# Minibinder interface with a Solibacillus hydrolase

Target, a hydrolase from Solibacillus: MGSRIMHAIIAYKVAEALNIQDQATFIIGGIAADAAIMAKDASHFYSGELQRFTRTINYEAFYKKYKNEVSKNYINGYYVHLIADDLWLQGFFIPWLKNRLEAKPELLNVYHNDFKILNAQLVEHYHLNEQLSALLKEPFEICYLQEVSHEEVTAFIPSILSDLQYDTEILKIPLTVFTMEQIVGYIETSIEKSILLLKQSSKNNLSIQKGY

Starting minibinder: MSLEFLFEFAYDDEEKKILRLLLKALAEYLKDHGGRITRESILSFIEKALERFKEEFPNPSERRKRIFYRFLINITAYLKEKMREQERRRRRR

Computed backbone of the complex, before any changes:
Amino acid sequence: MGSRIMHAIIAYKVAEALNIQDQATFIIGGIAADAAIMAKDASHFYSGELQRFTRTINYEAFYKKYKNEVSKNYINGYYVHLIADDLWLQGFFIPWLKNRLEAKPELLNVYHNDFKILNAQLVEHYHLNEQLSALLKEPFEICYLQEVSHEEVTAFIPSILSDLQYDTEILKIPLTVFTMEQIVGYIETSIEKSILLLKQSSKNNLSIQKGY
Amino acid sequence: MSLEFLFEFAYDDEEKKILRLLLKALAEYLKDHGGRITRESILSFIEKALERFKEEFPNPSERRKRIFYRFLINITAYLKEKMREQERRRRRR
Repeated sequence: MGSRIMHAIIAYKVAEALNIQDQATFIIGGIAADAAIMAKDASHFYSGELQRFTRTINYEAFYKKYKNEVSKNYINGYYVHLIADDLWLQGFFIPWLKNRLEAKPELLNVYHNDFKILNAQLVEHYHLNEQLSALLKEPFEICYLQEVSHEEVTAFIPSILSDLQYDTEILKIPLTVFTMEQIVGYIETSIEKSILLLKQSSKNNLSIQKGY
Repeated sequence: MSLEFLFEFAYDDEEKKILRLLLKALAEYLKDHGGRITRESILSFIEKALERFKEEFPNPSERRKRIFYRFLINITAYLKEKMREQERRRRRR
């Protein structure tokens, strides 16, 4: 899936575009699914199997389950996370993974190293280091989710703050698996689809039809 | 980057059909807006693209959805870059 920094960037840009007042809560919602330790499949609302290339993320089931909770910004941020992860699976990872692994099997080992490089490059590309660092330290309002606890979310925040403290020498390291153009395309599509679905949800109670 | 190169990544008839659906939706949308690209127009394009996909494929297979989103990601990236280019040219004037 995309990195926790990619999710923070997506959540920030969606909150900015929608003029969300409590950006800190929205961004915490946008990273919360990755904070789950005990129930990671449940926190991502997975169905299907990755090995059979049938895996999907049912973000509409999440939204139906929690849309009436009092912490709207937390729930909407979480929804954005799930939308972005499903886009990663459907439009990027699944159609691409097989060919890359067949061509260069060791790429699984370097896959996660590229995320560390990307985290720094993306934060610089969007000019968001100071803003994300500040917002992740602000008070936030979360609510009970069966799939991820308050304690898990709170314990996860220092790891994201640590990702923002990269050595500037990492900006010189070339990517192996990804390109910046591919990832920026993914991020921008995630932002725009999230904005569209959030606007439709505020106007329409039949959100199940949005699962396309 | 030109959108025509996307046909080099449409390898079978189904992929080409889905890409043509998207490019038709884009062409109609740009014509209706005089070629001006804004965030709101990109959102309208995405909404129209989803609507046309549902009309053409009411119960799409997982494979059809993956093809659709693969191309949608690339077209959205193209539109965002064109929006930035239009803003840069407007500011230089």

All structures and outcomes here were computed rather than measured, so the effects are plausible but unverified predictions.

## The target's C-terminal region

The first candidate, K54L, changed a lysine in binder helix 3 that lay against the target's terminal Y212. Its predicted interface was far worse than that of the baseline, at this point the starting design. No reliable binding pose emerged. Lysine may have suited this position by resting its chain on the ring while keeping its charge in water.

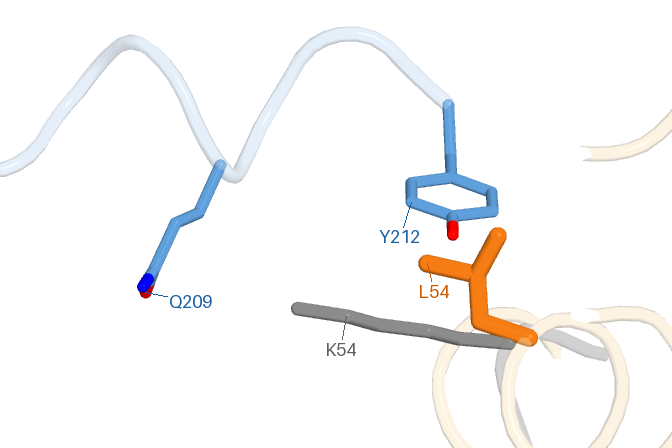
K54L overlaid on the baseline pose near target Q209 and Y212, with the old side chain gray, the new one orange and target residues blue. The close-ups each come from a single predicted structure, whose polar contacts are dashed; the description keeps to bonds found in a majority of the models.

R84Q replaced an arginine in binder helix 4 that formed a salt bridge with the target's E188. One would expect this variant to bind more weakly than the baseline. Its placement on the target was uncertain. Neutral glutamine could not preserve the charge pair, which may have mattered in the starting design.

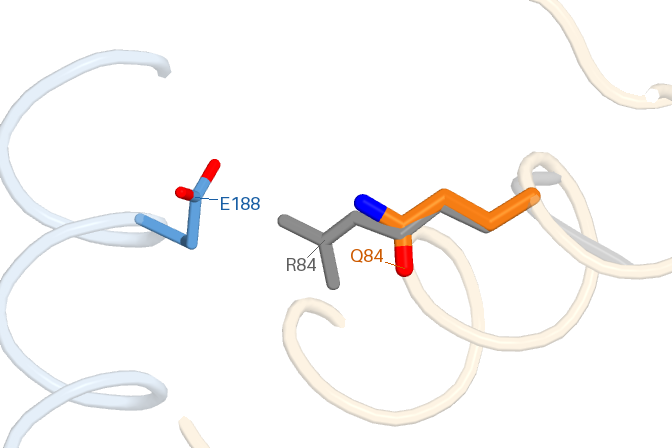
R84Q overlaid on the baseline pose near target E188.

L43R changed a helix 3 leucine that packed against the target's E192, I195 and L196. With this replacement, the modelled interaction was reinforced, and the candidate became the baseline. Arginine still touched E192 and I195 and added a salt bridge to E192, which probably outweighed its closeness to the target's positive K199. Binder I73 also reached target Y186, and binder T76 gained a hydrogen bond to target T189.

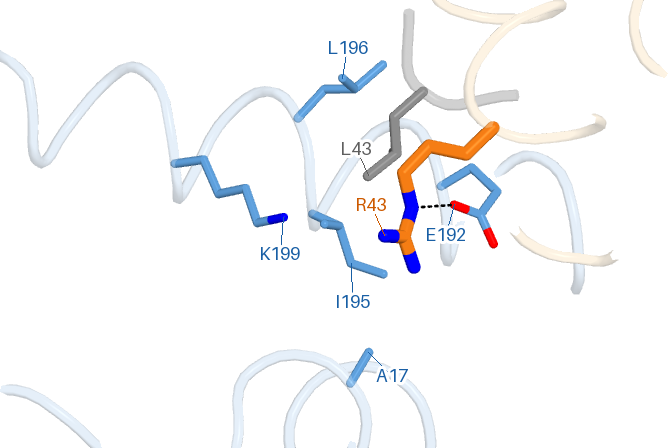
L43R beside target E192, I195, L196 and K199.

## The face of binder helix 4

I73T altered a helix 4 isoleucine that rested on the target's G91, G185, Y186 and T189. With it, binding was likely to be far poorer. The candidate had no dependable pose. Glycines leave room on a helix surface for a neighboring side chain, and the smaller, more polar threonine probably filled that space poorly.

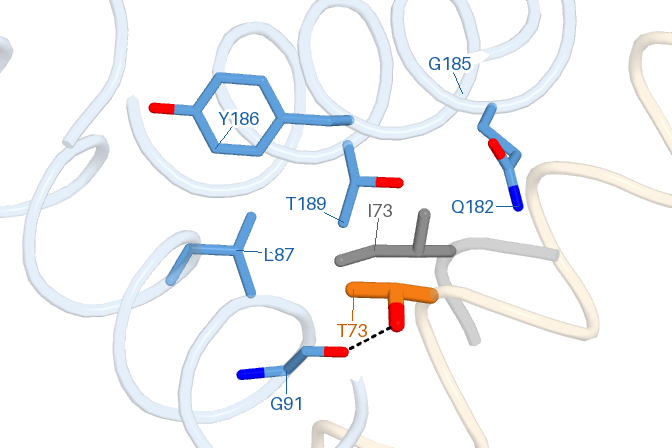
I73T among target G91, G185, Y186 and T189.

F57V+A77S changed a binder loop residue with no consistent target contact and a helix 4 alanine that grazed the target's E181 and G185. The interface was likely worse than the baseline's. V57 made a backbone hydrogen bond to target Y212, and S77 lay against target E181 and bonded to its backbone, but binder T76 lost its bond to target T189. The added hydrogen bonds apparently did not pay for the changes, and neither replacement could be blamed alone.

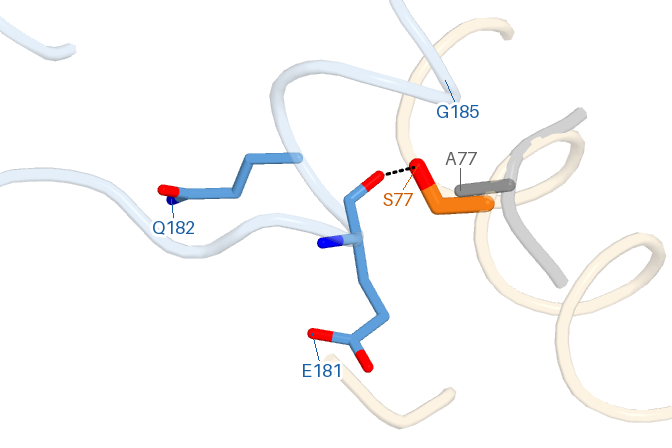
A77S near target E181, Q182 and G185.

Y29K+R66H paired a helix 2 position that had no lasting target contact with a helix 4 arginine, which touched the target's Q90 and I94 and hydrogen-bonded to the backbone of its F53. One would expect this variant to bind far more tightly, and it took over as the baseline. H66 packed against all three target residues and hydrogen-bonded to Q90, while binder R84 gained contact with target H125. A compact ring with polar nitrogens plausibly suited this partly hydrophobic patch. K29 stayed out of contact, although an indirect contribution could not be excluded.

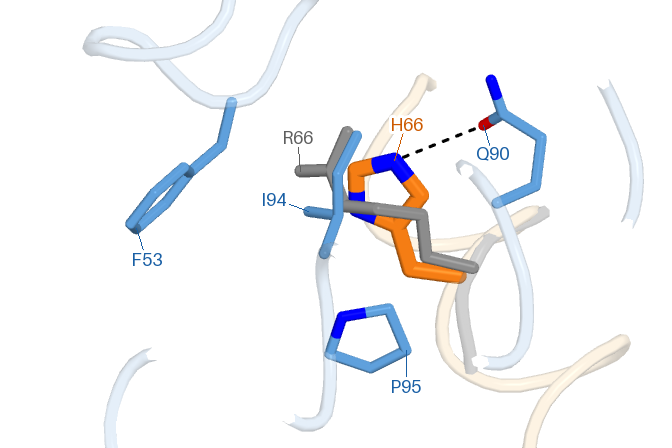
R66H beside target F53, Q90, I94 and P95.

L50I+I73G changed the helix 3 leucine lying on the target's K193 and L196, along with the isoleucine covering its G91, G185, Y186 and T189. The pair severely undermined the predicted interaction. No convincing pose remained. Removing the side chain at 73 was a likely cause, given the threonine result, but branching at 50 may also have hurt.

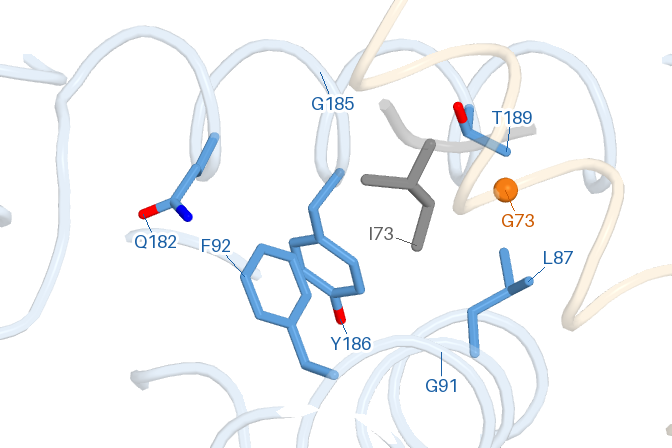
I73G facing target G91, G185, Y186 and T189.

T76S trimmed a methyl group from a helix 4 residue that by then only brushed the target's G185, E188 and T189. Binding was likely to be far poorer than for the baseline. Serine still skimmed G185 and T189, while binder K80 and R84 lost their packing on target E188 and H125, respectively. The methyl may have helped seat the helix, though such light contacts hardly explained the size of the drop.

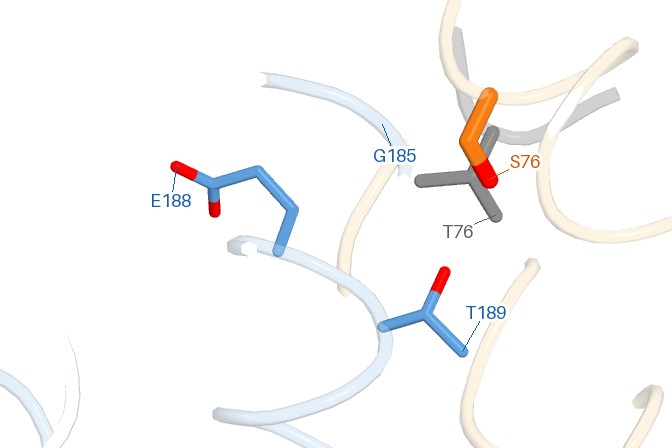
T76S near target G185, E188 and T189.

L50A+E51K+R70E+E81A spanned helices 3 and 4. Binder L50 had packed on the target's K193 and L196, E51 had no regular contact, R70 lay on target P95, and E81 sat near the like charge of target E181. The predicted interface was far worse than the baseline's. E70 still touched P95, but A50, K51 and A81 made no steady contact. Lost leucine packing was one plausible cause, and new target contacts from binder R39 and R43 did not compensate.

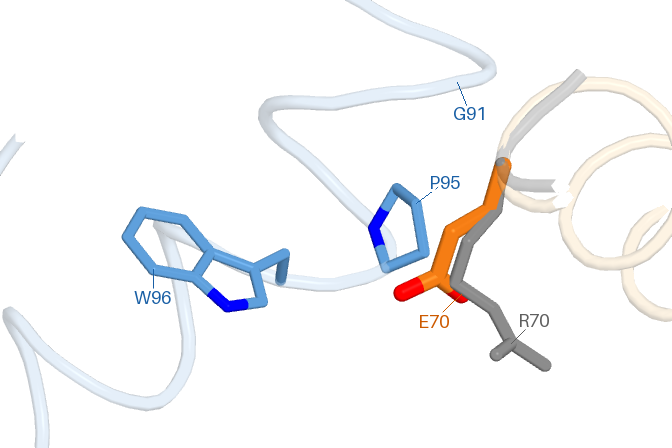
R70E near target G91, P95 and W96.

H66K+R70A replaced the histidine on the target's F53, Q90 and I94 and the arginine on its P95. One would expect this variant to bind far more weakly. K66 kept I94 and the Q90 hydrogen bond but lost F53, while A70 touched target G91 and P95. Binder Y69 and R84 also lost packing on target Q90 and H125, respectively. This was consistent with a preference for a ring at 66, although the loss of R70 confounded the comparison.

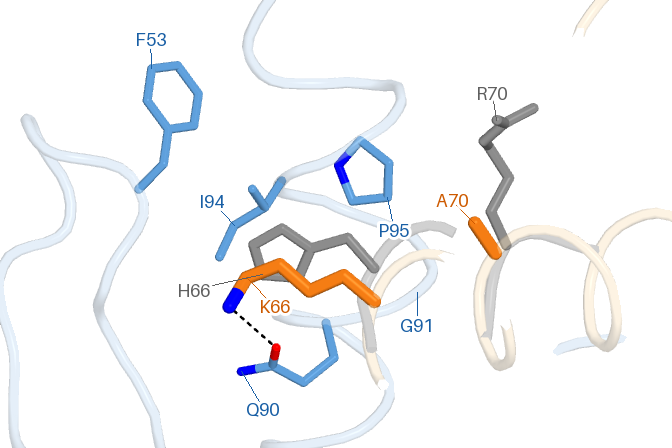
H66K+R70A among target F53, Q90, G91, I94 and P95.

## The target's E181 region and T54 loop

A77N enlarged the alanine that lightly touched the target's E181 and G185. The modelled interaction was badly undermined. Asparagine packed on G185, and contacts shifted elsewhere: binder R43, L50 and R84 lost packing on target E192, K193 and H125, respectively. A larger side chain here probably pushed the binder out of its preferred position.

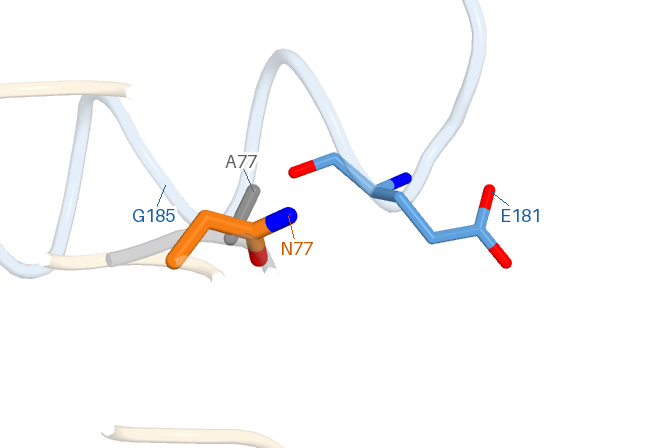
A77N beside target E181 and G185.

E62H changed a glutamate at the start of helix 4 that packed against the target's loop residue T54. Binding was likely to be better, and this candidate became the baseline. Histidine touched the same T54. The contacts did not explain the gain, though a flat, mostly neutral ring might have been easier to shield from water than a carboxylate.

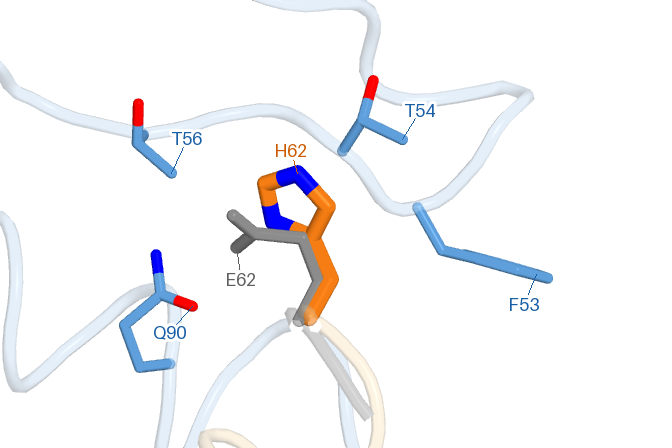
E62H near target F53, T54, T56 and Q90.

A77V put a branched hydrophobic residue where alanine had grazed the target's E181, Q182 and G185. Its interface was likely far worse than the baseline's. Valine packed on G185, while binder I73 traded target Y186 for L87 and binder R84 lost target H125. Since polar and nonpolar enlargements had both fared poorly, size seemed the likelier problem.

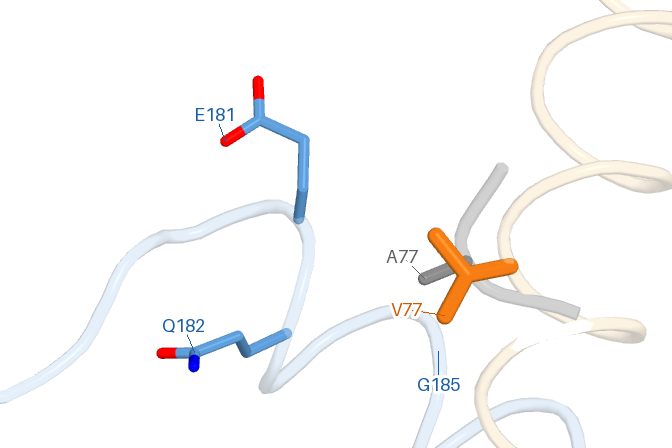
A77V beside target E181, Q182 and G185.

R84Y replaced the arginine that now rested on the target's H125. One would expect this variant to bind about as tightly as the baseline, which was kept. Tyrosine preserved the packing and added a hydrogen bond to H125. In this setting, reaching the histidine seemed to matter more than carrying a charge.

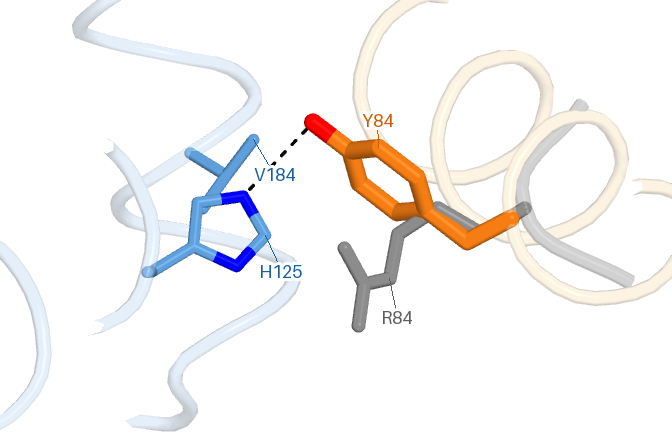
R84Y near target H125 and V184.

## Across binder helices 3 and 4

I73R+E81D changed the isoleucine on the target's G91, Y186 and T189 and the glutamate lying against the like-charged target E181. Together they sharply undermined the predicted interaction. The binder had no trustworthy pose. A long, charged arginine probably fitted poorly in the snug site at 73, though the effect of D81 was not separated.

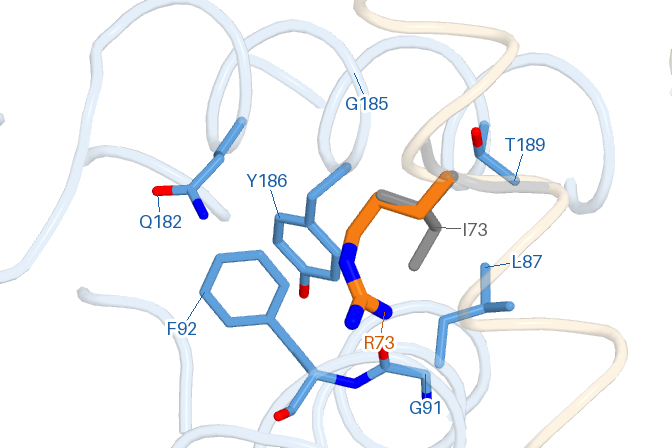
I73R overlaid on the baseline pose near target G91, G185, Y186 and T189.

R43L+I46N changed two helix 3 residues that packed on the target's E192, the arginine also forming a salt bridge to it. Binding was likely to be far poorer. L43 touched target E192, I195 and L196, and N46 stayed on E192, but the salt bridge was gone and binder L50 lost target K193. Reversing the earlier gain at 43 probably contributed, and a polar residue at 46 may have added to the cost.

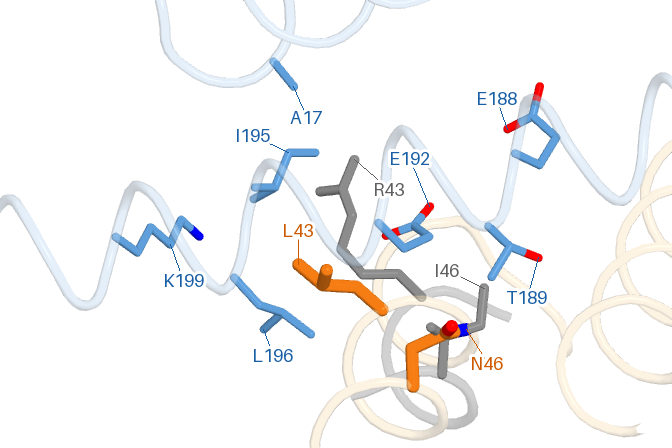
R43L+I46N beside target E192, I195 and L196.

E8Q+E47V+A77G+E85R involved two binder glutamates without steady target contacts, E8 in helix 1 and E85 in helix 4. It also changed E47 in helix 3, which lay on the target's L196, and A77, which grazed its E181, Q182 and G185. The predicted interface was better than the baseline's, and all four replacements were kept. Q8 and R85 remained out of contact, V47 skimmed target E192 and L196, and G77 skimmed E181 and G185. Binder I73 and T76 now packed on target G185, binder I46 reached target T189, and binder E81 no longer had its charge close to target E181. Glycine may have let the helices approach more closely, but no replacement was tested alone.

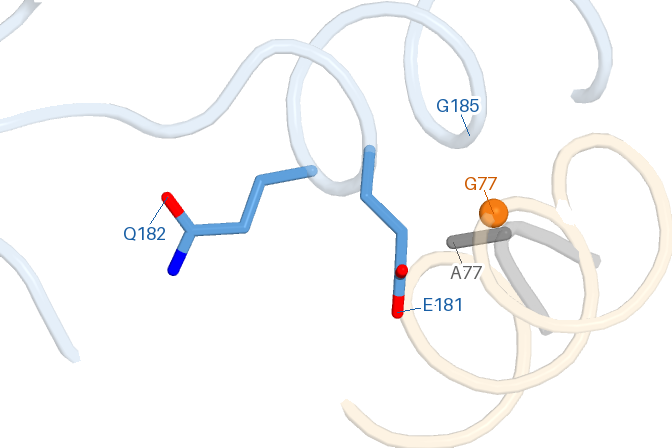
A77G facing target E181, Q182 and G185.

## The resulting interface

That candidate was the best overall, with a confidently modelled interface and a predicted result far better than the start. It carried E8Q+Y29K+L43R+E47V+E62H+R66H+A77G+E85R.

Final minibinder: MSLEFLFQFAYDDEEKKILRLLLKALAEKLKDHGGRITRESIRSFIVKALERFKEEFPNPSHRRKHIFYRFLINITGYLKEKMRRQERRRRRR

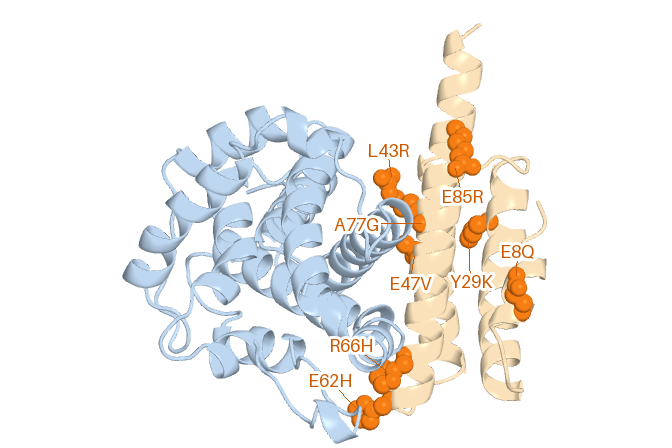
The final complex, with the target pale blue, the binder pale orange and side chains that differ from the start as orange spheres.

The predictions favored binder helix 4 lying close against the target, with hydrophobic I73 covering target G91, G185, Y186 and T189. Nearby, they favored threonine over serine at binder position 76 and alanine or glycine at 77. Histidines at binder positions 62 and 66 suited target T54 and the F53, Q90 and I94 patch, respectively, and arginine or tyrosine at 84 served equally against target H125. Binder Y69 on target L87, Q90 and K193, and the salt bridge from binder K80 to target E188, were also part of the interface but were never varied.

On binder helix 3, the predictions favored arginine at 43 opposite target E192, with hydrophobic I46 on target T189 and E192 and L50 on target K193 and L196, although those two were changed only in combinations. They argued against small, polar or charged residues at 73, anything larger than alanine at 77 and, at least in the starting design, leucine at 54 or glutamine at 84.